A tryptophan on a beta strand marks one end of the binding site on UPF0311 protein BGN86_06025, from Alphaproteobacteria. Our candidate partner is a helical minibinder of 94 residues. No binder here was made or assayed, and all structures and binding effects are predictions.

Target sequence: MTGPTPSDAPPGLEFEFRLTIQVGKPIDQGVWEERRRRIIPILGGAVEGPRFKGVVLPGGADWQAVHTADGVANIYARQTLQHEDGTVIEMINPGVRHGPPEVMARLAAGERVDPLLYYFRGAPTFEVPPGPHRWLAESVFVCVGRRWPEGVELDVFRVL

Starting binder: PSLADLSPEERRELVRQRAAAFFMLNGYSEAQAQELIDLADAKGVSIASLVTMLIRGSWAMAAALAEDEDATEEDVREGHREVFEDLRRRIEAA

Computed backbone of the complex, before any changes:
Amino acid sequence: MTGPTPSDAPPGLEFEFRLTIQVGKPIDQGVWEERRRRIIPILGGAVEGPRFKGVVLPGGADWQAVHTADGVANIYARQTLQHEDGTVIEMINPGVRHGPPEVMARLAAGERVDPLLYYFRGAPTFEVPPGPHRWLAESVFVCVGRRWPEGVELDVFRVL
Amino acid sequence: PSLADLSPEERRELVRQRAAAFFMLNGYSEAQAQELIDLADAKGVSIASLVTMLIRGSWAMAAALAEDEDATEEDVREGHREVFEDLRRRIEAA
């Protein structure tokens, strides 16, 4: 009955920026060790927020592994962002996407699916050069993802 | 030369060039991309906002076309033109 009770309220979250990412045709690597592996190219996009405005450069990808038994997708996205001041920032975003099998099948078929019907979360980290953008290296971040046939939206929140 | 060797203005120009390349990836000419980028600069619309508007317009167009089983290649080209003109109007109104 009794177990540990948290000492404090949950940490707060503050929205920092949104990424809107165009993706390319998946490269299907095949199935091994009960995972279907795919590489999803990142073609470009934008970053928009009060402290971070810029573009997503092409050349990144999501190295995705989907468990064949239950459909849970393990996401590993790496992409290069460029702030409007020209500063280059790397984003490494491991995450999880899953939901009811019928919903996940619709996503796989390229249908438009209400994001509230599935779970898509990541924990991005950033490699940031010295300068005004170091705040990206000084906190833990989480993101909420939305998958569309054309690409991905990520809302990135700083854990307070 | 490395990014560290570029002036701040040269680095901002790289961002503009990369934005223009993204427009061309999405079916627009270099001239069209440059027109909207220059207009955005004149109106104080950031490159990030401009690229976001392109993506949102393109996704809305794609959604509308997906609902029409009879959509043709010409419908797609008209959609691209409509997105471009809408972007121009939105920037001009900024």
């Amino acid at each position: 009955m009794t177990g540990p009770t948290p000492s404090d309220a949950p940490p707060g979250l503050e929205f920092e920026f949104r990424l809107t990412i165009q993706v390319g045709k998946p490269i299907d690597q095949g199935v091994w060790e009960e995972r279907r592996r795919r590489i999803i190219p990142i073609l470009g996009g934008a970053v928009e927020g009060p402290r971070f405005k810029g573009v997503v450069l092409p050349g990144g990808a999501d190295w995705q592994a989907v468990h064949t038994a239950d459909g849970v997708a393990n996401i590993y996205a790496r992409q290069t962002l460029q702030h409007e001041d020209g500063t280059v920032i790397e984003m490494i975003n491991p995450g999880v996407r899953h939901g009811p099998p019928e919903v996940m099948a619709r996503l796989a078929a390229g249908e438009r699916v209400d994001p509230l019907l599935y779970y898509f979360r990541g924990a991005p980290t950033f490699e940031v050069p010295p300068g005004p953008h170091r705040w990206l290296a000084e906190s833990v971040f989480v993101c909420v993802g939305r998958r569309w046939p054309e690409g991905v939206e990520l809302d990135v929140f700083r854990v307070l | 030369p490395s990014l560290a060797d570029l002036s701040p203005e040269e680095r901002r120009e790289l961002v503009r060039q990369r934005a223009a390349a993204f427009f061309m990836l999405n079916g627009y000419s270099e001239a069209q991309a440059q027109e909207l980028i220059d207009l955005a600069d004149a109106k104080g619309v950031s490159i990030a906002s401009l690229v976001t508007m392109l993506i949102r317009g393109s996704w809305a167009m794609a959604a509308a076309l997906a609902e029409d089983e009879d959509a043709t290649e010409e419908d797609v080209r008209e959609g691209h033109r409509e997105v471009f003109e809408d972007l121009r109007r939105r920037i001009e109104a900024a």

That tryptophan is the target's W148. The binder's third helix runs from there toward the target's G45 and G54, while its first helix lies over L43, L57 and Q82. Every replacement is in the binder, and each mutant is compared with the parent, the best design so far.

## Positions 12 and 63

What does R12K+A63I do? It is computed to be unfavorable. I63 rests on the target's R112, which alanine only grazed, but K12 gives up arginine's contact with target D85, and the binder's W59 loses target V152. The losses may outweigh the gain.

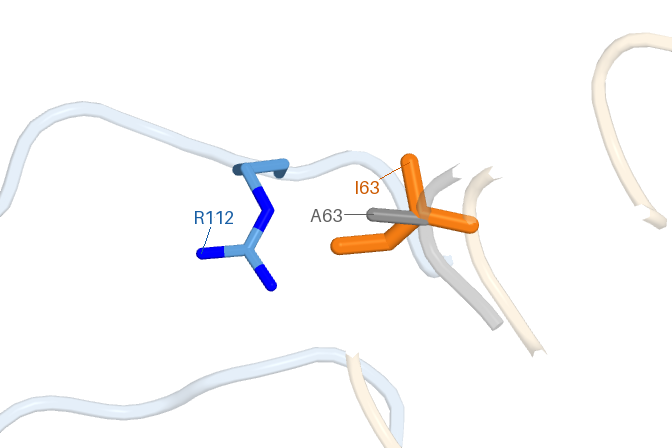
A63I beside target R112, with the old side chain gray, the new one orange and the target blue. Throughout, dashed lines are the polar contacts of just the one model drawn; the discussion ignores those that don't recur across predictions.

## Positions 51 and 62

How about V51R+A62D? This is computed to be strongly unfavorable, with no reliable binding mode. V51 lay on the target's G45 and A46, probably tight quarters for arginine. A62 lay against target E150, which could repel an aspartate.

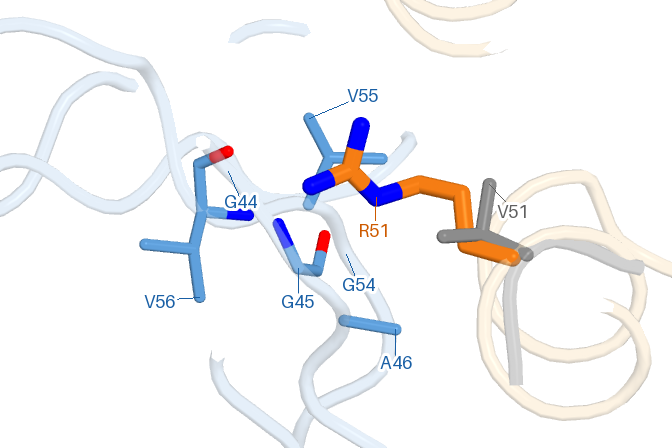
V51R overlaid on the parent's pose, near target G45 and A46.

## Positions 52 and 59

Can the third helix take T52N+W59I? The computed effect is highly unfavorable, and the complex becomes uncertain. T52 only brushed the target, whereas W59 spanned its T20, W148 and E150 through E153. Isoleucine probably cannot cover as much as an indole ring.

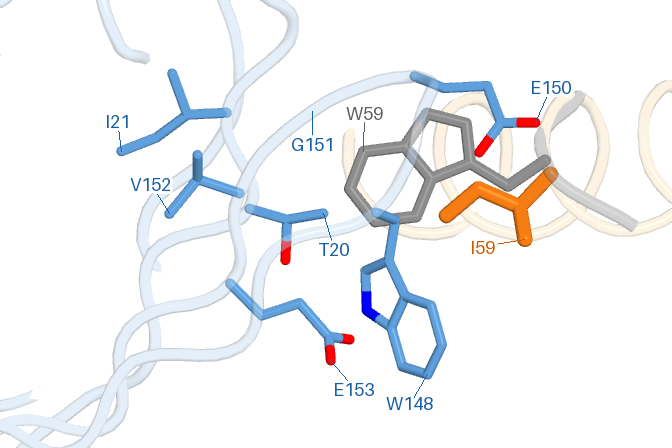
W59I overlaid on the parent's pose, with target T20, W148 and E153.

## Positions 11 and 18

What if the first helix receives R11F+R18M? The pair is computed to be very unfavorable, leaving no dependable pose. R11 and R18 hydrogen-bonded to the target's T87 and Q82, respectively. Neither new side chain can donate such a bond, though either replacement could be responsible.

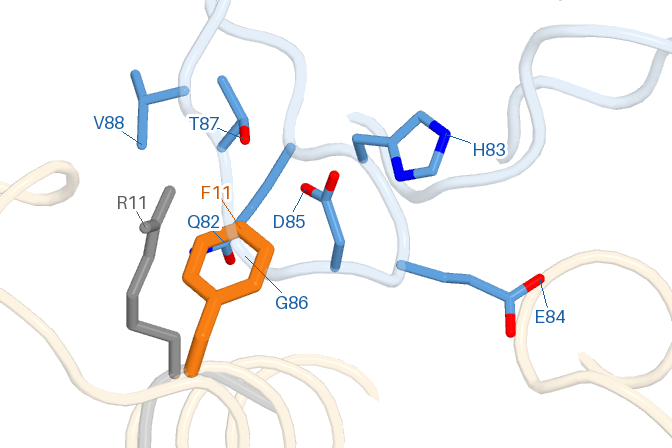
R11F overlaid on the parent's pose, near target G86 and T87.

## Positions 21 and 48

Where does A21N+A48G lead? To a mutant computed to be unfavorable. Position 21 has no lasting target contact either way. A48 sat against the target's K53 and G54, while glycine, lacking the methyl group, merely skims that area.

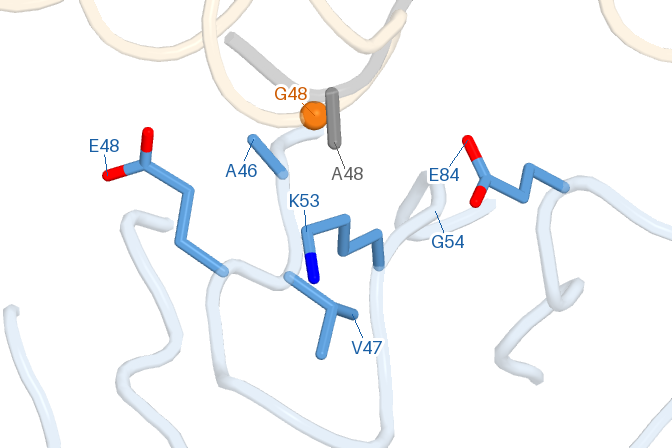
A48G near target K53 and G54.

## Positions 22 and 72

What follows from F22L+T72G? It is computed to be favorable and becomes the parent. L22 keeps phenylalanine's contact with target G44 but drops Q22, and the binder's R12 leaves target D85. Loop position 72 stays off the interface. Leucine may fit more easily, but the contacts do not explain the gain.

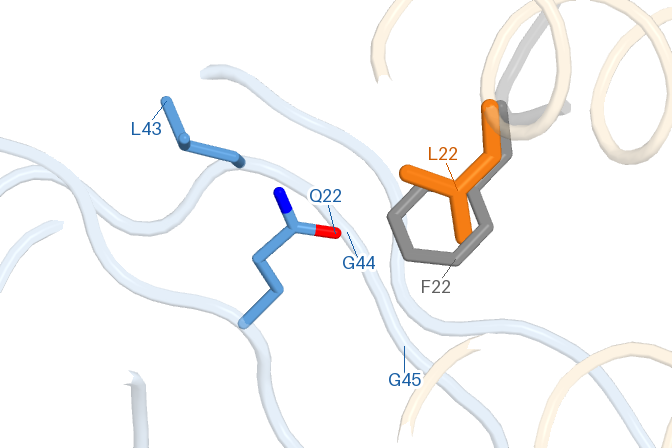
F22L with target Q22 and G44.

## Positions 48 and 56

How does A48G+R56K fare? It is computed to be sharply unfavorable, without a trustworthy pose. A48's methyl group leaves the target's K53 and G54, while lysine keeps the charge with which R56 paired with target E153. Glycine might loosen the helix, but neither replacement is isolated.

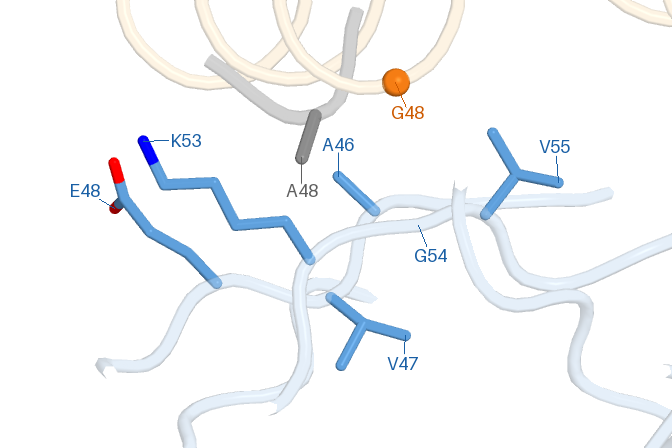
A48G with target E48, K53 and G54.

## Positions 48 and 70

And A48G+D70N? This too is computed to be strongly unfavorable, with the binder's placement unresolved. Loop residue D70 had no stable contact, so suspicion falls on A48's lost fit against target G54, although an effect on the binder's fold remains possible.

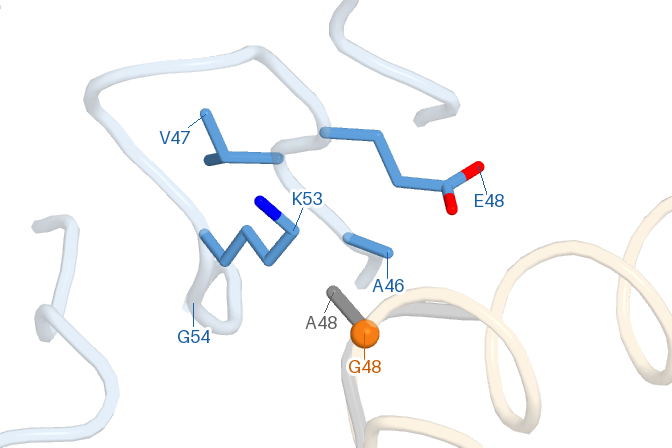
A48G overlaid on the parent's pose, beside target K53 and G54.

## Positions 18 and 80

What comes of R18N+H80E? The computed result is favorable, and both replacements are kept. In this parent, R18 touches target L57 but no longer bonds to Q82. The shorter asparagine does both, plausibly helping, and the binder's T52 settles against target E48. Position 80, in the fourth helix, makes no steady contact.

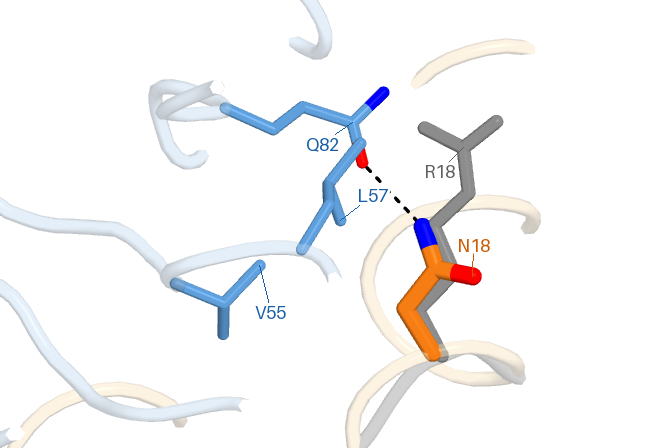
R18N with target L57 and Q82.

## Positions 21 and 48 again

What does A21N+A48G do in this parent? It is computed to be roughly neutral, so the parent stays. G48 again only skims the target. The binder's L22 and I55 gain target V55 and Q22, while its V15 and V51 lose V55 and G45, perhaps an even trade.

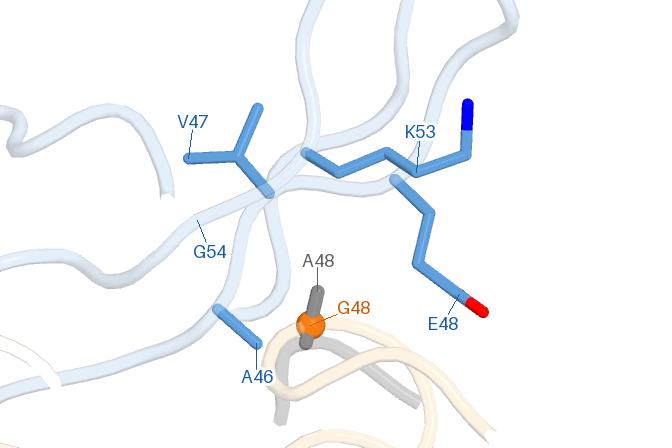
A48G alongside target A46, E48 and G54.

## Positions 14 and 62

Does L14M+A62I change anything? Its computed effect is about nil, and it is not kept. Methionine, like leucine, just grazes target Q82. Isoleucine rests on target E150 as alanine did, so there seems to be room but little reward for bulk.

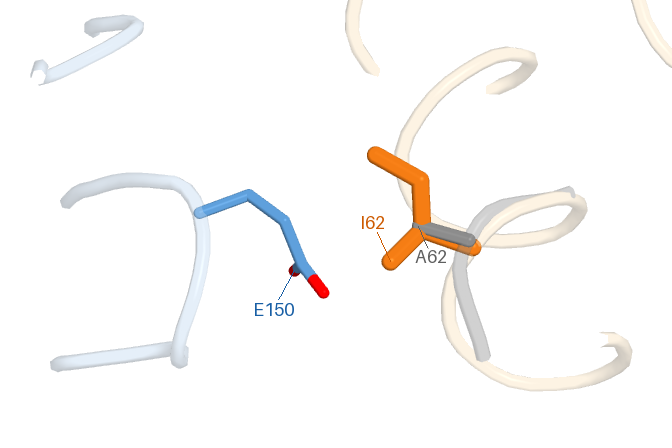
A62I against target E150.

## Positions 11 and 46

What happens with R11W+S46K? It is computed to be heavily unfavorable, and no convincing complex emerges. R11 lay on the target's G86, where a rigid ring may fit poorly. Loop residue S46 was close to target K53, which might repel a lysine.

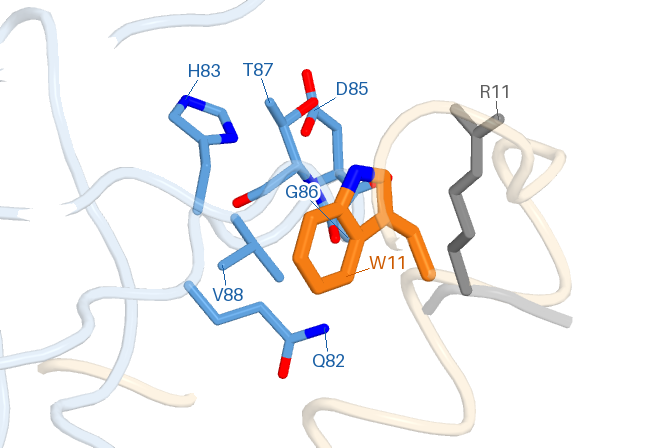
R11W overlaid on the parent's pose, near target D85 and G86.

## Positions 15 and 59

How is V15H+W59G received? The pair is computed to be unfavorable by a wide margin. H15 trades target Q82 for G54, keeping V55 and E84. G59 retains only a faint touch on target E150, and the binder's L25 and A62 lose their contacts too. The missing indole is the likelier cause.

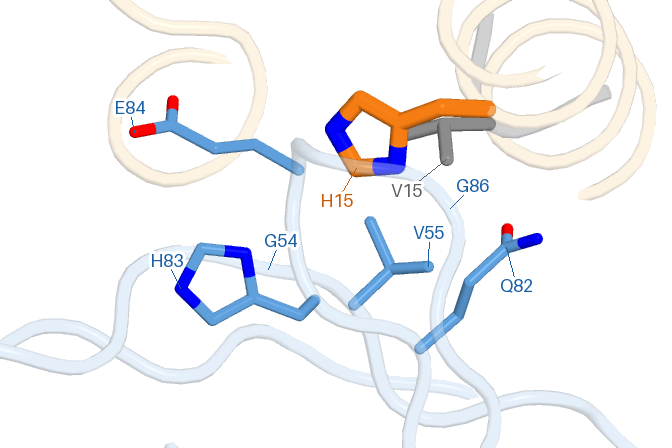
V15H among target G54, V55, Q82 and E84.

## Positions 51 and 59

What of V51G+W59K? It is computed to be deeply unfavorable, with no credible pose. Glycine removes the side chain covering target G45 and A46. Lysine could complement target E150 or E153, but presumably cannot replace the broad ring that reached W148.

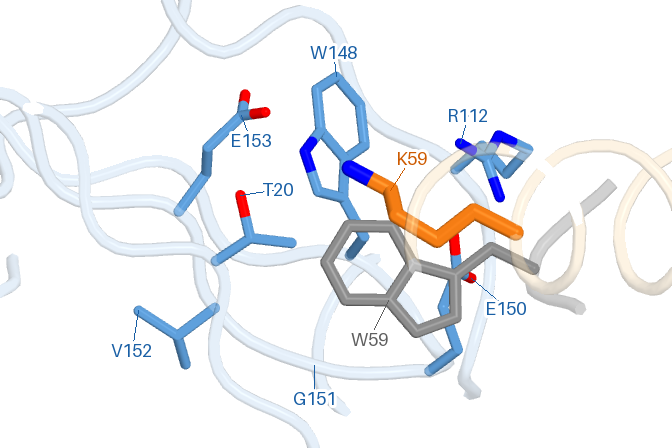
W59K with target W148, E150 and E153.

## Positions 25 and 52

Which way does L25D+T52I go? The computed outcome is unfavorable. D25 abandons leucine's hydrophobic contact with target L43. I52 touches target A46 and E48 but lacks the hydroxyl that bonded to E48. Nearby contacts also shift, and either loss could matter.

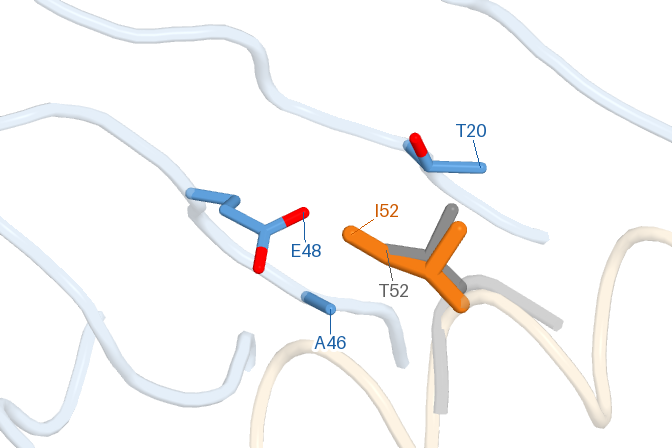
T52I near target A46 and E48.

## Positions 56 and 91

What does R56K+I91V bring? It is computed to be favorable and gives a new parent. R56 paired with target E153 but sat near the target's positive R18 and R146. K56 keeps the salt bridge without those close approaches and leans on target T20, while the binder's W59 gains a backbone hydrogen bond to target R112. Position 91 is off the interface, so reduced repulsion is a plausible explanation. The earlier setback with R56K may therefore reflect A48G.

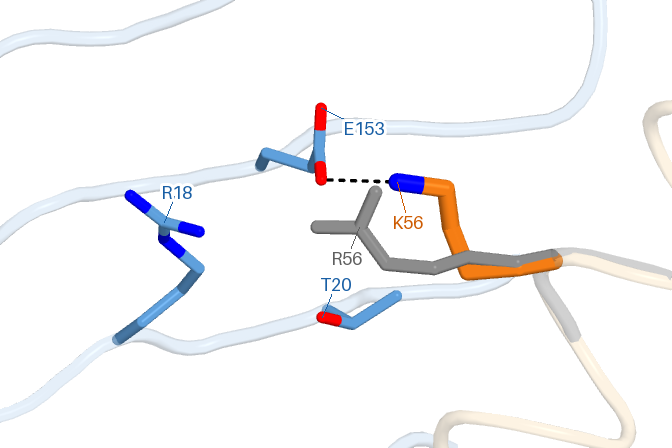
R56K with target R18, T20 and E153.

## Positions 48 and 92

Where does A48G+E92R leave us? It is computed to be essentially neutral, and the parent is retained. Position 92 has no steady contact. G48 loosens its hold on the target and the binder's V51 loses target G45, perhaps offset by the binder's L22, S46 and S49 engaging target V55, K53 and E48.

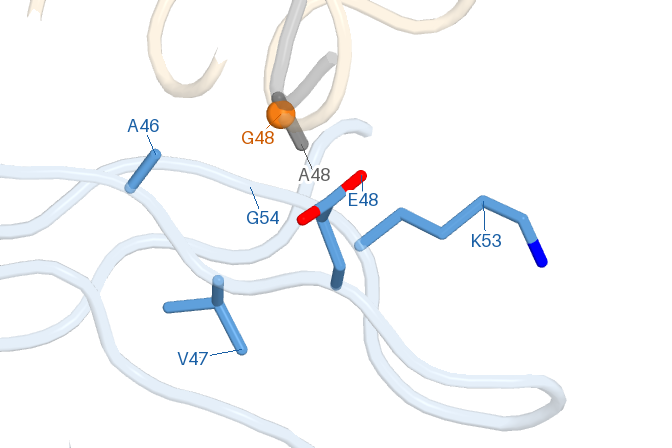
A48G beside target V47, E48 and K53.

## What the target asks for

The best design carries R18N+F22L+R56K+T72G+H80E+I91V. Its modelled interface is confident, and it is computed to be far more favorable than the start.

Final binder: PSLADLSPEERRELVRQNAAALFMLNGYSEAQAQELIDLADAKGVSIASLVTMLIKGSWAMAAALAEDEDAGEEDVREGEREVFEDLRRRVEAA

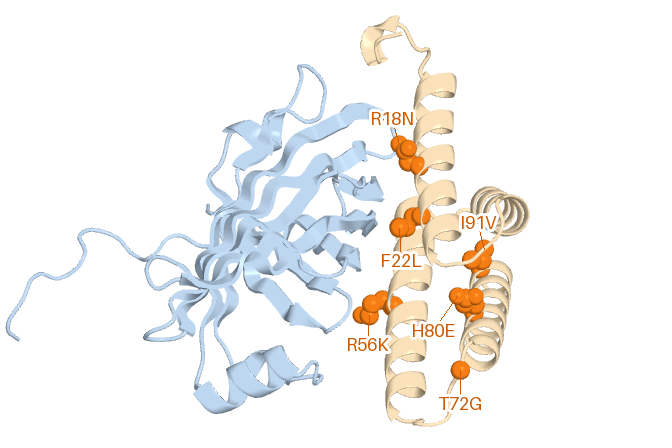
The final complex, with the target pale blue, the binder pale orange and side chains that differ from the start as orange spheres.

Because replacements came in pairs, single-position lessons are inferences. On the binder's third helix, the predictions favor tryptophan at 59 against target W148 and lysine at 56 for target E153. They also favor compact nonpolar residues, A48, V51 and I55, over the surface around target G45 and G54, and threonine's hydroxyl at 52 for target E48.

On the first helix, they favor leucines at 22 and 25 for target G44 and L43, asparagine at 18 for target Q82, and arginine at 11 on target G86. The binder's V15 and N26 also hold contacts, with target E84 and Q22.

The predictions argue against replacing W59, putting an aromatic ring at 11, arginine or glycine at 51, or an acid at 25 or 62. Glycine at 48 appears only in mutants computed to be neutral or worse.